The target, a UPF0033 domain-containing protein from Acetobacter orientalis: MMHDTPLLPDSTVPGIKVLDLIHEKCPMTFVRARLALDSLPSGGTLAVRLQGAEPLKNVKRSVLALGHLVLGEQPERDTIVILTVQKK

The starting binder, a nanobody (VHH): QLQLQESGPGLVKPSETLSLTCTVSGGSISVSYLFWGWIRQPPGKGLEWIGHINANGNTHYEPSLENRVTISVDTSKNQFSLKLSSVTAADTAVYYCARIDLLTLRLHRGQGTLVTVSS

The site combined the target's N-terminal stretch, M2 to L7, with a loop around P14 and a strand surface that included I16, T45, A47, G72, I82 and T84. The nanobody's CDR3 ran alongside the N-terminal stretch, pairing backbone to backbone with target T5 and L7. CDR1, CDR2 and framework residue W49 covered the target from V13 to I16.

Residues are numbered sequentially along each chain, without an antibody numbering scheme. All structures and effects were computed, and nothing was measured in a laboratory. Each design was made from the best one so far, called the incumbent.

The first design was F35Y/L105D, and its predicted binding was far weaker. In the starting nanobody, F35 of CDR1 rested on target I16, while L105 of CDR3 lay among target L7, A47 and I82 and shared a backbone hydrogen bond with L7. The variant could not be placed reliably, so its contacts were unknown. Burying a carboxylate among hydrophobic side chains is costly, which made D105 the likelier culprit, although the design did not separate the two mutations.

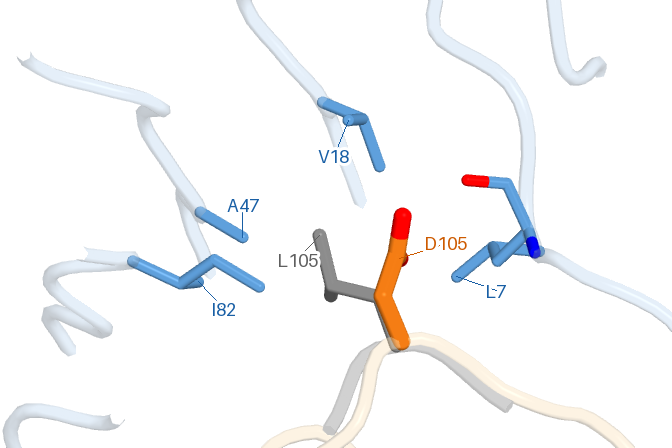
L105D laid onto the earlier pose, with the old side chain in gray, the new one in orange and target L7, V18, A47 and I82 in blue. These views use one predicted model apiece and draw its polar contacts as dashes; some don't hold up in repeat predictions, and the text doesn't count them.

Per the model, Y61F/L103I probably lowered affinity for the target. Y61 in CDR2 had only grazed target P14, and L103 in CDR3 had leaned on target G72. Both mutations were chemically modest, one removing a hydroxyl and the other moving a branch closer to the backbone. No dependable pose emerged, and the old contacts did not explain the loss.

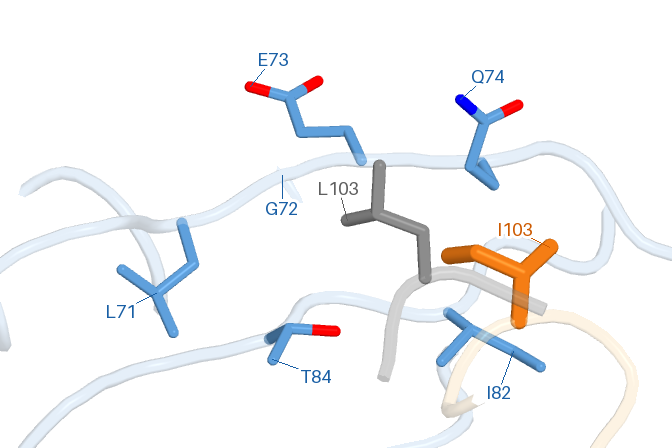
L103I, with target L71 to Q74, I82 and T84.

With L103D/L105K, binding was expected to be poorer. Two CDR3 leucines became charged residues, one beside target G72 and the other over target L7, A47 and I82. Again the modelled pose was too uncertain to read. Charges of both signs at binder position 105 had now appeared in losing designs, consistent with a need for a nonpolar side chain, though neither was tested alone.

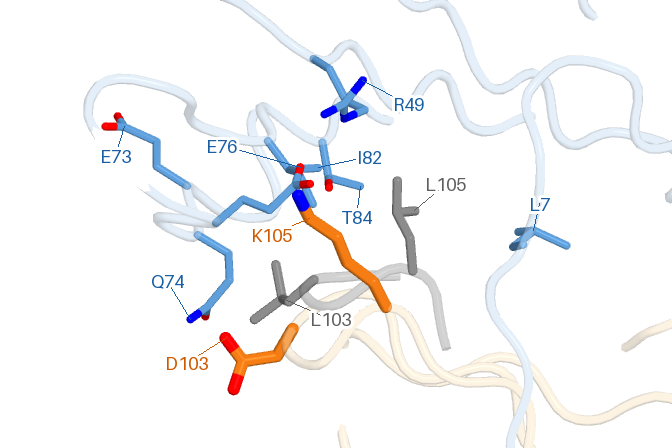
L103D/L105K laid onto the earlier pose, with target residues including L7, Q74, I82 and T84.

Predicted binding after H108Y was stronger. The histidine, at the end of CDR3, had touched target M2 and D4 and hydrogen bonded to D4. The tyrosine gave up that bond and lay against target H3 and D4, while binder L105 gained contact with target V18. The larger ring may have seated the loop a little differently along the target's N-terminus. This design became the incumbent.

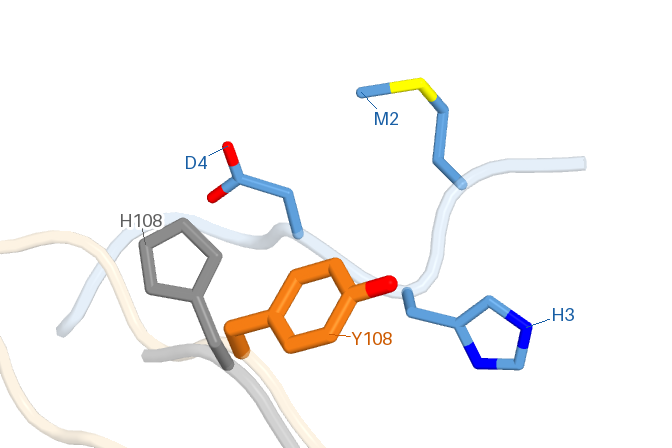
H108Y, with target M2, H3 and D4.

The model indicated that L102V probably boosted affinity by a large margin. In CDR3, the leucine had contacted target I16 and T45. The valine sat against T45 and T84 and kept the backbone hydrogen bond to T84. Elsewhere, binder F35 reached target T45, binder L103 reached target L71, and binder N56 formed a hydrogen bond with target Q86. A shorter, beta-branched side chain plausibly let the surrounding loops settle closer to the strands. L102V joined H108Y in the incumbent.

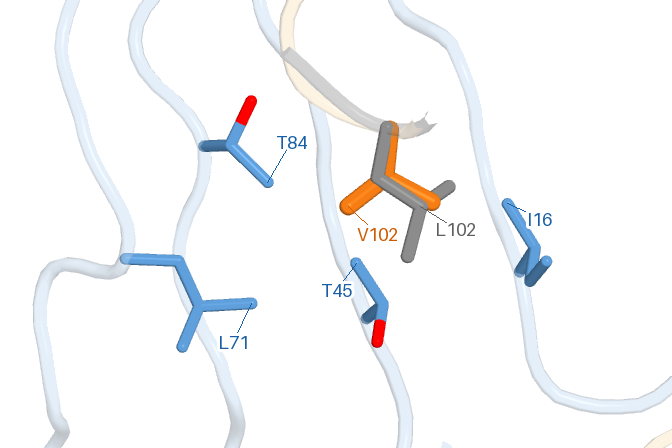
L102V, with target I16, T45, L71 and T84.

When F35L was made, binding was expected to be comparable. The CDR1 phenylalanine had spanned target I16 and T45, whereas leucine reached only I16. Binder H60 meanwhile gained a hydrogen bond to the backbone of target S42. An aromatic ring seemed unnecessary here as long as some hydrophobic bulk remained. The incumbent kept F35.

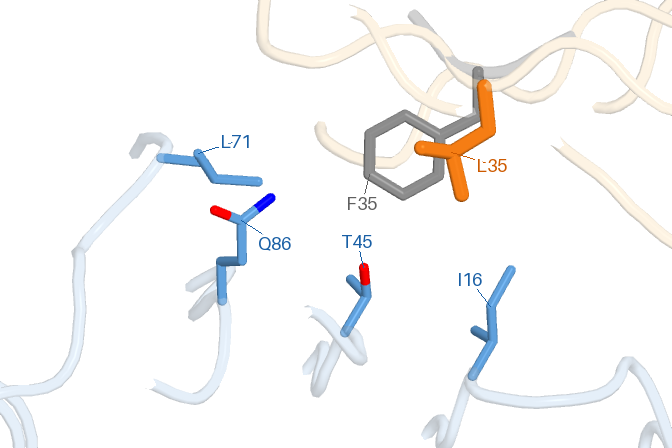
F35L, with target I16, T45, L71 and Q86.

Computed binding after L103M was about the same, and the mutation was not retained. In the incumbent, this leucine touched target L71, G72 and T84, while the more flexible methionine touched only G72. Binder L105 picked up contact with target L7, and the bond from binder N56 to target Q86 disappeared. These changes may have offset one another, or simply mattered little.

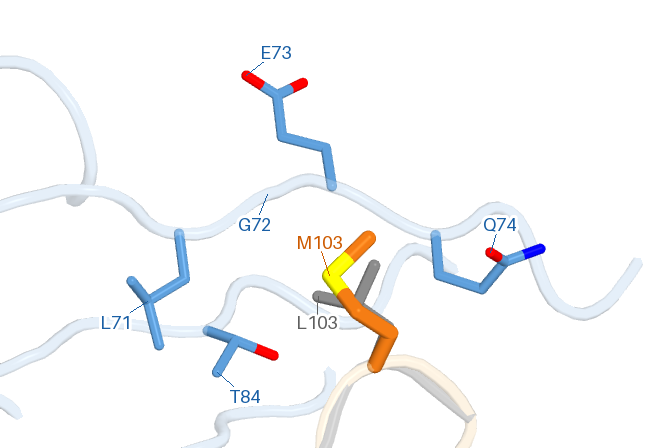
L103M, with target L71 to Q74 and T84.

According to the model, F35G/H52F probably reduced affinity. Glycine removed the CDR1 ring that had covered target I16 and T45. In CDR2, H52 had hydrogen bonded to the backbone of target P14, which a phenylalanine side chain cannot do, although F52 still met I16 and also reached V13. Binder N54 gained a hydrogen bond to the backbone of target G43. The space left at position 35, the missing bond at position 52, or both could have caused the decline.

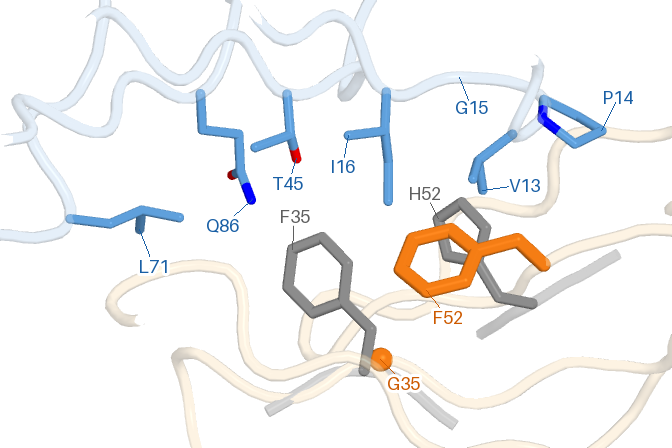
F35G/H52F, with target residues including V13 to I16 and T45.

With T104P, binding was predicted to be far poorer. The CDR3 threonine had rested on target Q74, but proline made no lasting contact and the whole pose shifted. Binder S32 and Y33 gained contacts around target L71, while binder I100 left target I16, binder V102 left target T45, and binder N56 lost its bond to target Q86. Proline restricts the backbone and lacks an amide hydrogen, so it probably disturbed the shape of the loop.

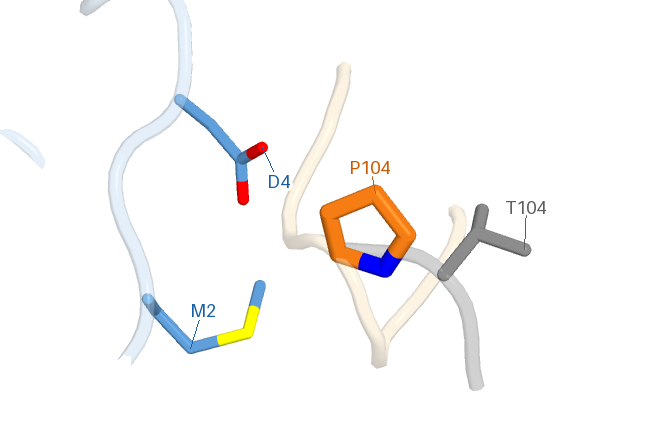
T104P, with the old binder laid onto the new pose and target M2 and D4 drawn.

Modelled binding after R106N was weaker. This CDR3 arginine had formed a salt bridge with target D4, hydrogen bonded to its backbone, and stretched along target T5 and P6. The short, neutral asparagine lost the bonds to D4 and merely brushed T5 and P6. Charge and packing were removed together, so this design alone could not show which mattered more.

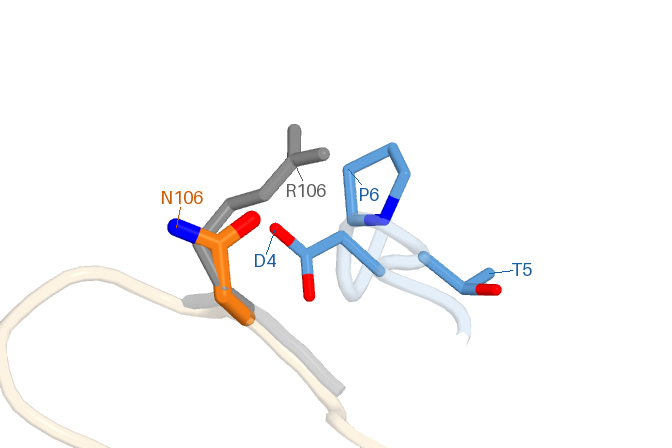
R106N, with target D4, T5 and P6.

Per the model, H60N probably left affinity about where it was. The CDR2 histidine had touched target P14, G15 and P41. Asparagine kept P14 and G15, and binder N56 again lost its bond to target Q86. Neither that bond nor the reach to P41 appeared essential. The incumbent stood.

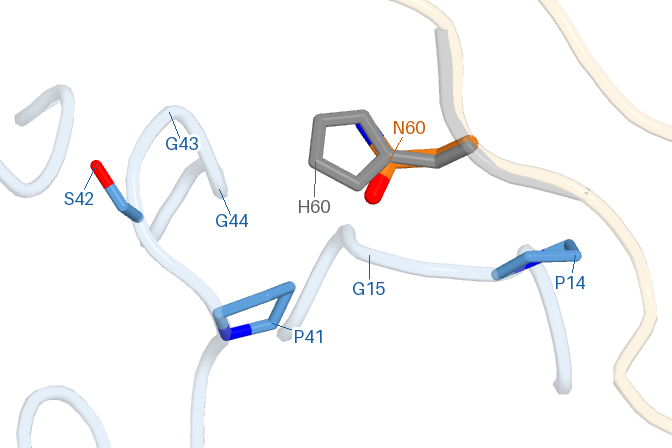
H60N, with target P14, G15 and P41 to G44.

Once S32Y/L107Y was made, binding was expected to be better. S32 in CDR1 had made no consistent contact, whereas Y32 was long enough to hydrogen bond to the backbone of target L71. In CDR3, Y107 preserved the leucine's backbone pairing with target T5 and added packing against T5 and L7. Binder R106 also settled against target D4, while binder F35 lost touch with target T45. Either tyrosine could have supplied the gain, and both were carried into the new incumbent.

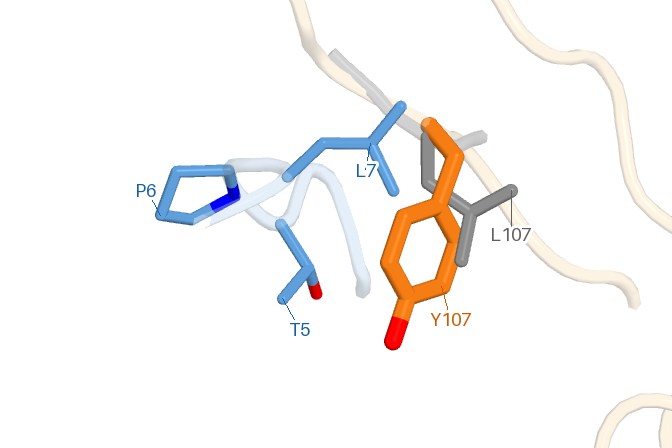
L107Y, with target T5, P6 and L7.

Predicted binding after R106H was essentially unchanged, so the incumbent kept its arginine. Histidine lost both the salt bridge and the hydrogen bond to target D4, but it still lay against D4, T5 and P6. Binder Y32 added packing on target L71. Set beside R106N, this suggested that covering the target's N-terminal strand mattered more at this position than pairing charges.

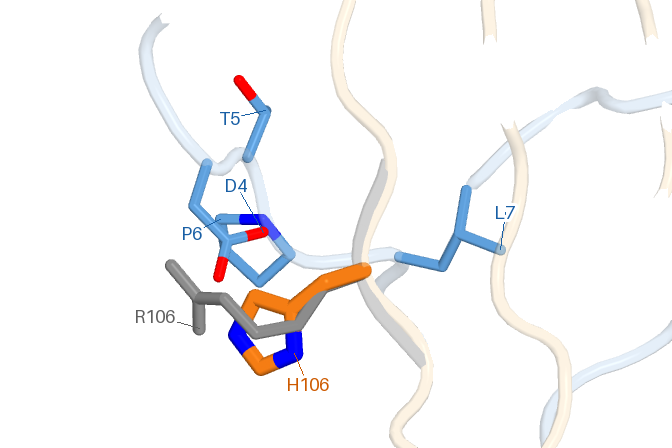
R106H, with target D4 to L7.

In the model, T104Y probably made little difference to affinity, and it was not adopted. Tyrosine rested on target Q74 just as threonine had. That so large a residue fitted supported the idea that proline's problem here had been backbone geometry.

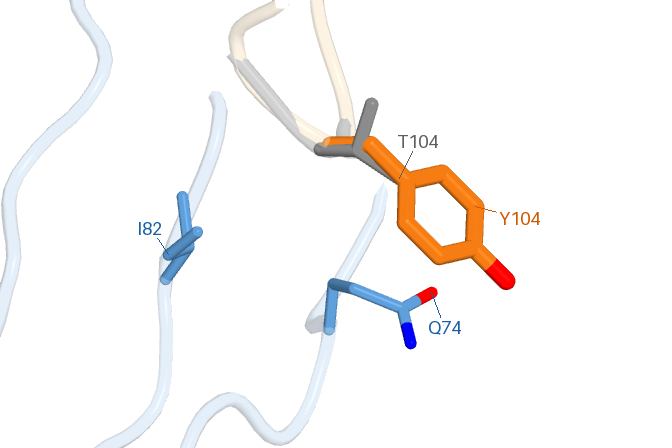
T104Y, with target Q74 and I82.

With F35Y/Y108H, binding was predicted to be comparable, and the incumbent remained. Y35 kept the contact with target I16, added packing on T45, and hydrogen bonded to T45 and Q86. Binder Y108 had by now only skimmed target M2, H3 and D4, and the restored histidine likewise skimmed H3 and D4. The mutations may both have been neutral, or they may have cancelled. The fit of Y35 also pointed to L105D as the trouble in the first design, although the background differed.

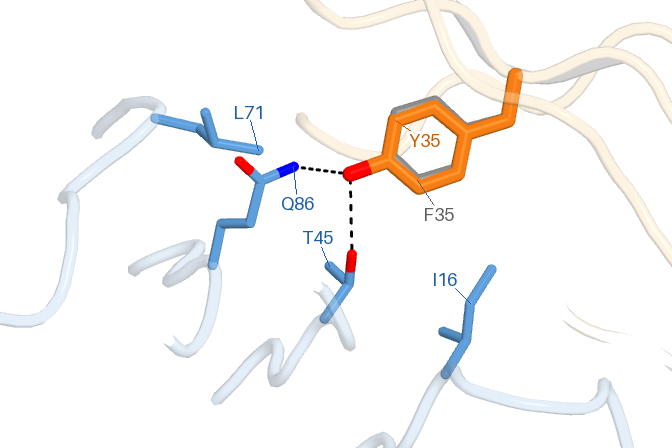
F35Y, with target I16, T45, L71 and Q86.

Computed binding after L105Y/Y107S was far weaker. Binder L105 had nestled among target V18, A47 and I82. Tyrosine touched L7 and V18, but lost A47, I82 and the backbone pairing with L7. Binder S107 kept its own backbone pairing and added hydrogen bonds to target T5, yet gave up the ring's packing on T5 and L7. Farther away, binder V102 lost its contact with target T45 and its bond to T84, and binder Y32 traded its bond to target L71 for packing. An oversized residue at position 105 may have pried CDR3 away, though the loss of Y107 could also have contributed.

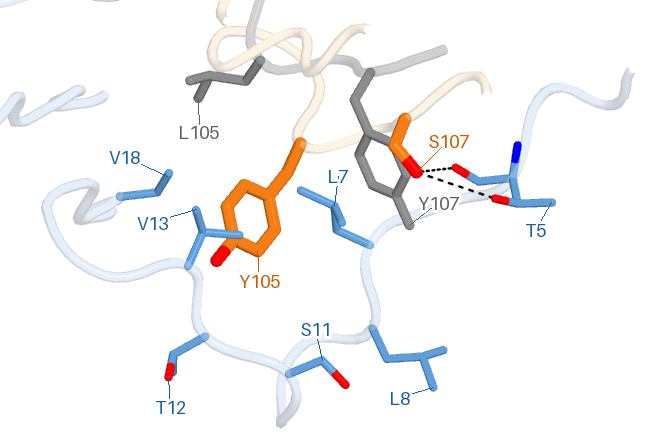
L105Y/Y107S, with target residues including T5, L7 and V18.

The best design overall was S32Y/L102V/L107Y/H108Y, which had a confidently modelled interface and was predicted to bind far better than the starting nanobody.

Its sequence: QLQLQESGPGLVKPSETLSLTCTVSGGSISVYYLFWGWIRQPPGKGLEWIGHINANGNTHYEPSLENRVTISVDTSKNQFSLKLSSVTAADTAVYYCARIDVLTLRYYRGQGTLVTVSS

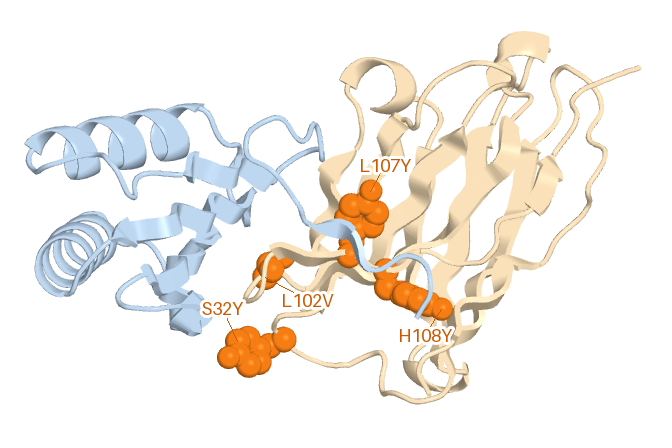
The final complex, with the target in pale blue, the binder in pale orange and the side chains of S32Y/L102V/L107Y/H108Y as orange spheres.

Taken together, the predictions favored a CDR3 whose backbone paired with target L7 and T5 through binder positions 105 and 107, and bonded to target T84 through position 102. A compact valine at 102 gave the clearest single gain. Leucine at 105 suited the hydrophobic patch of target V18, A47 and I82, and position 106 did best with a side chain able to cover target D4 to P6, either arginine or histidine. Tyrosines at 32 and 107 were favored as a pair. Tyrosine at 108 helped when introduced, though its later value was less certain.

Around target P14 and I16, the predictions favored keeping a hydrophobic or aromatic residue at binder position 35 together with H52. They allowed some freedom elsewhere, accepting asparagine at 60, methionine at 103 and tyrosine at 104. They argued against proline at 104 and asparagine at 106 and, on the evidence of paired mutations only, against charge or a bulky ring at 105, as well as the combinations F35G/H52F and Y61F/L103I.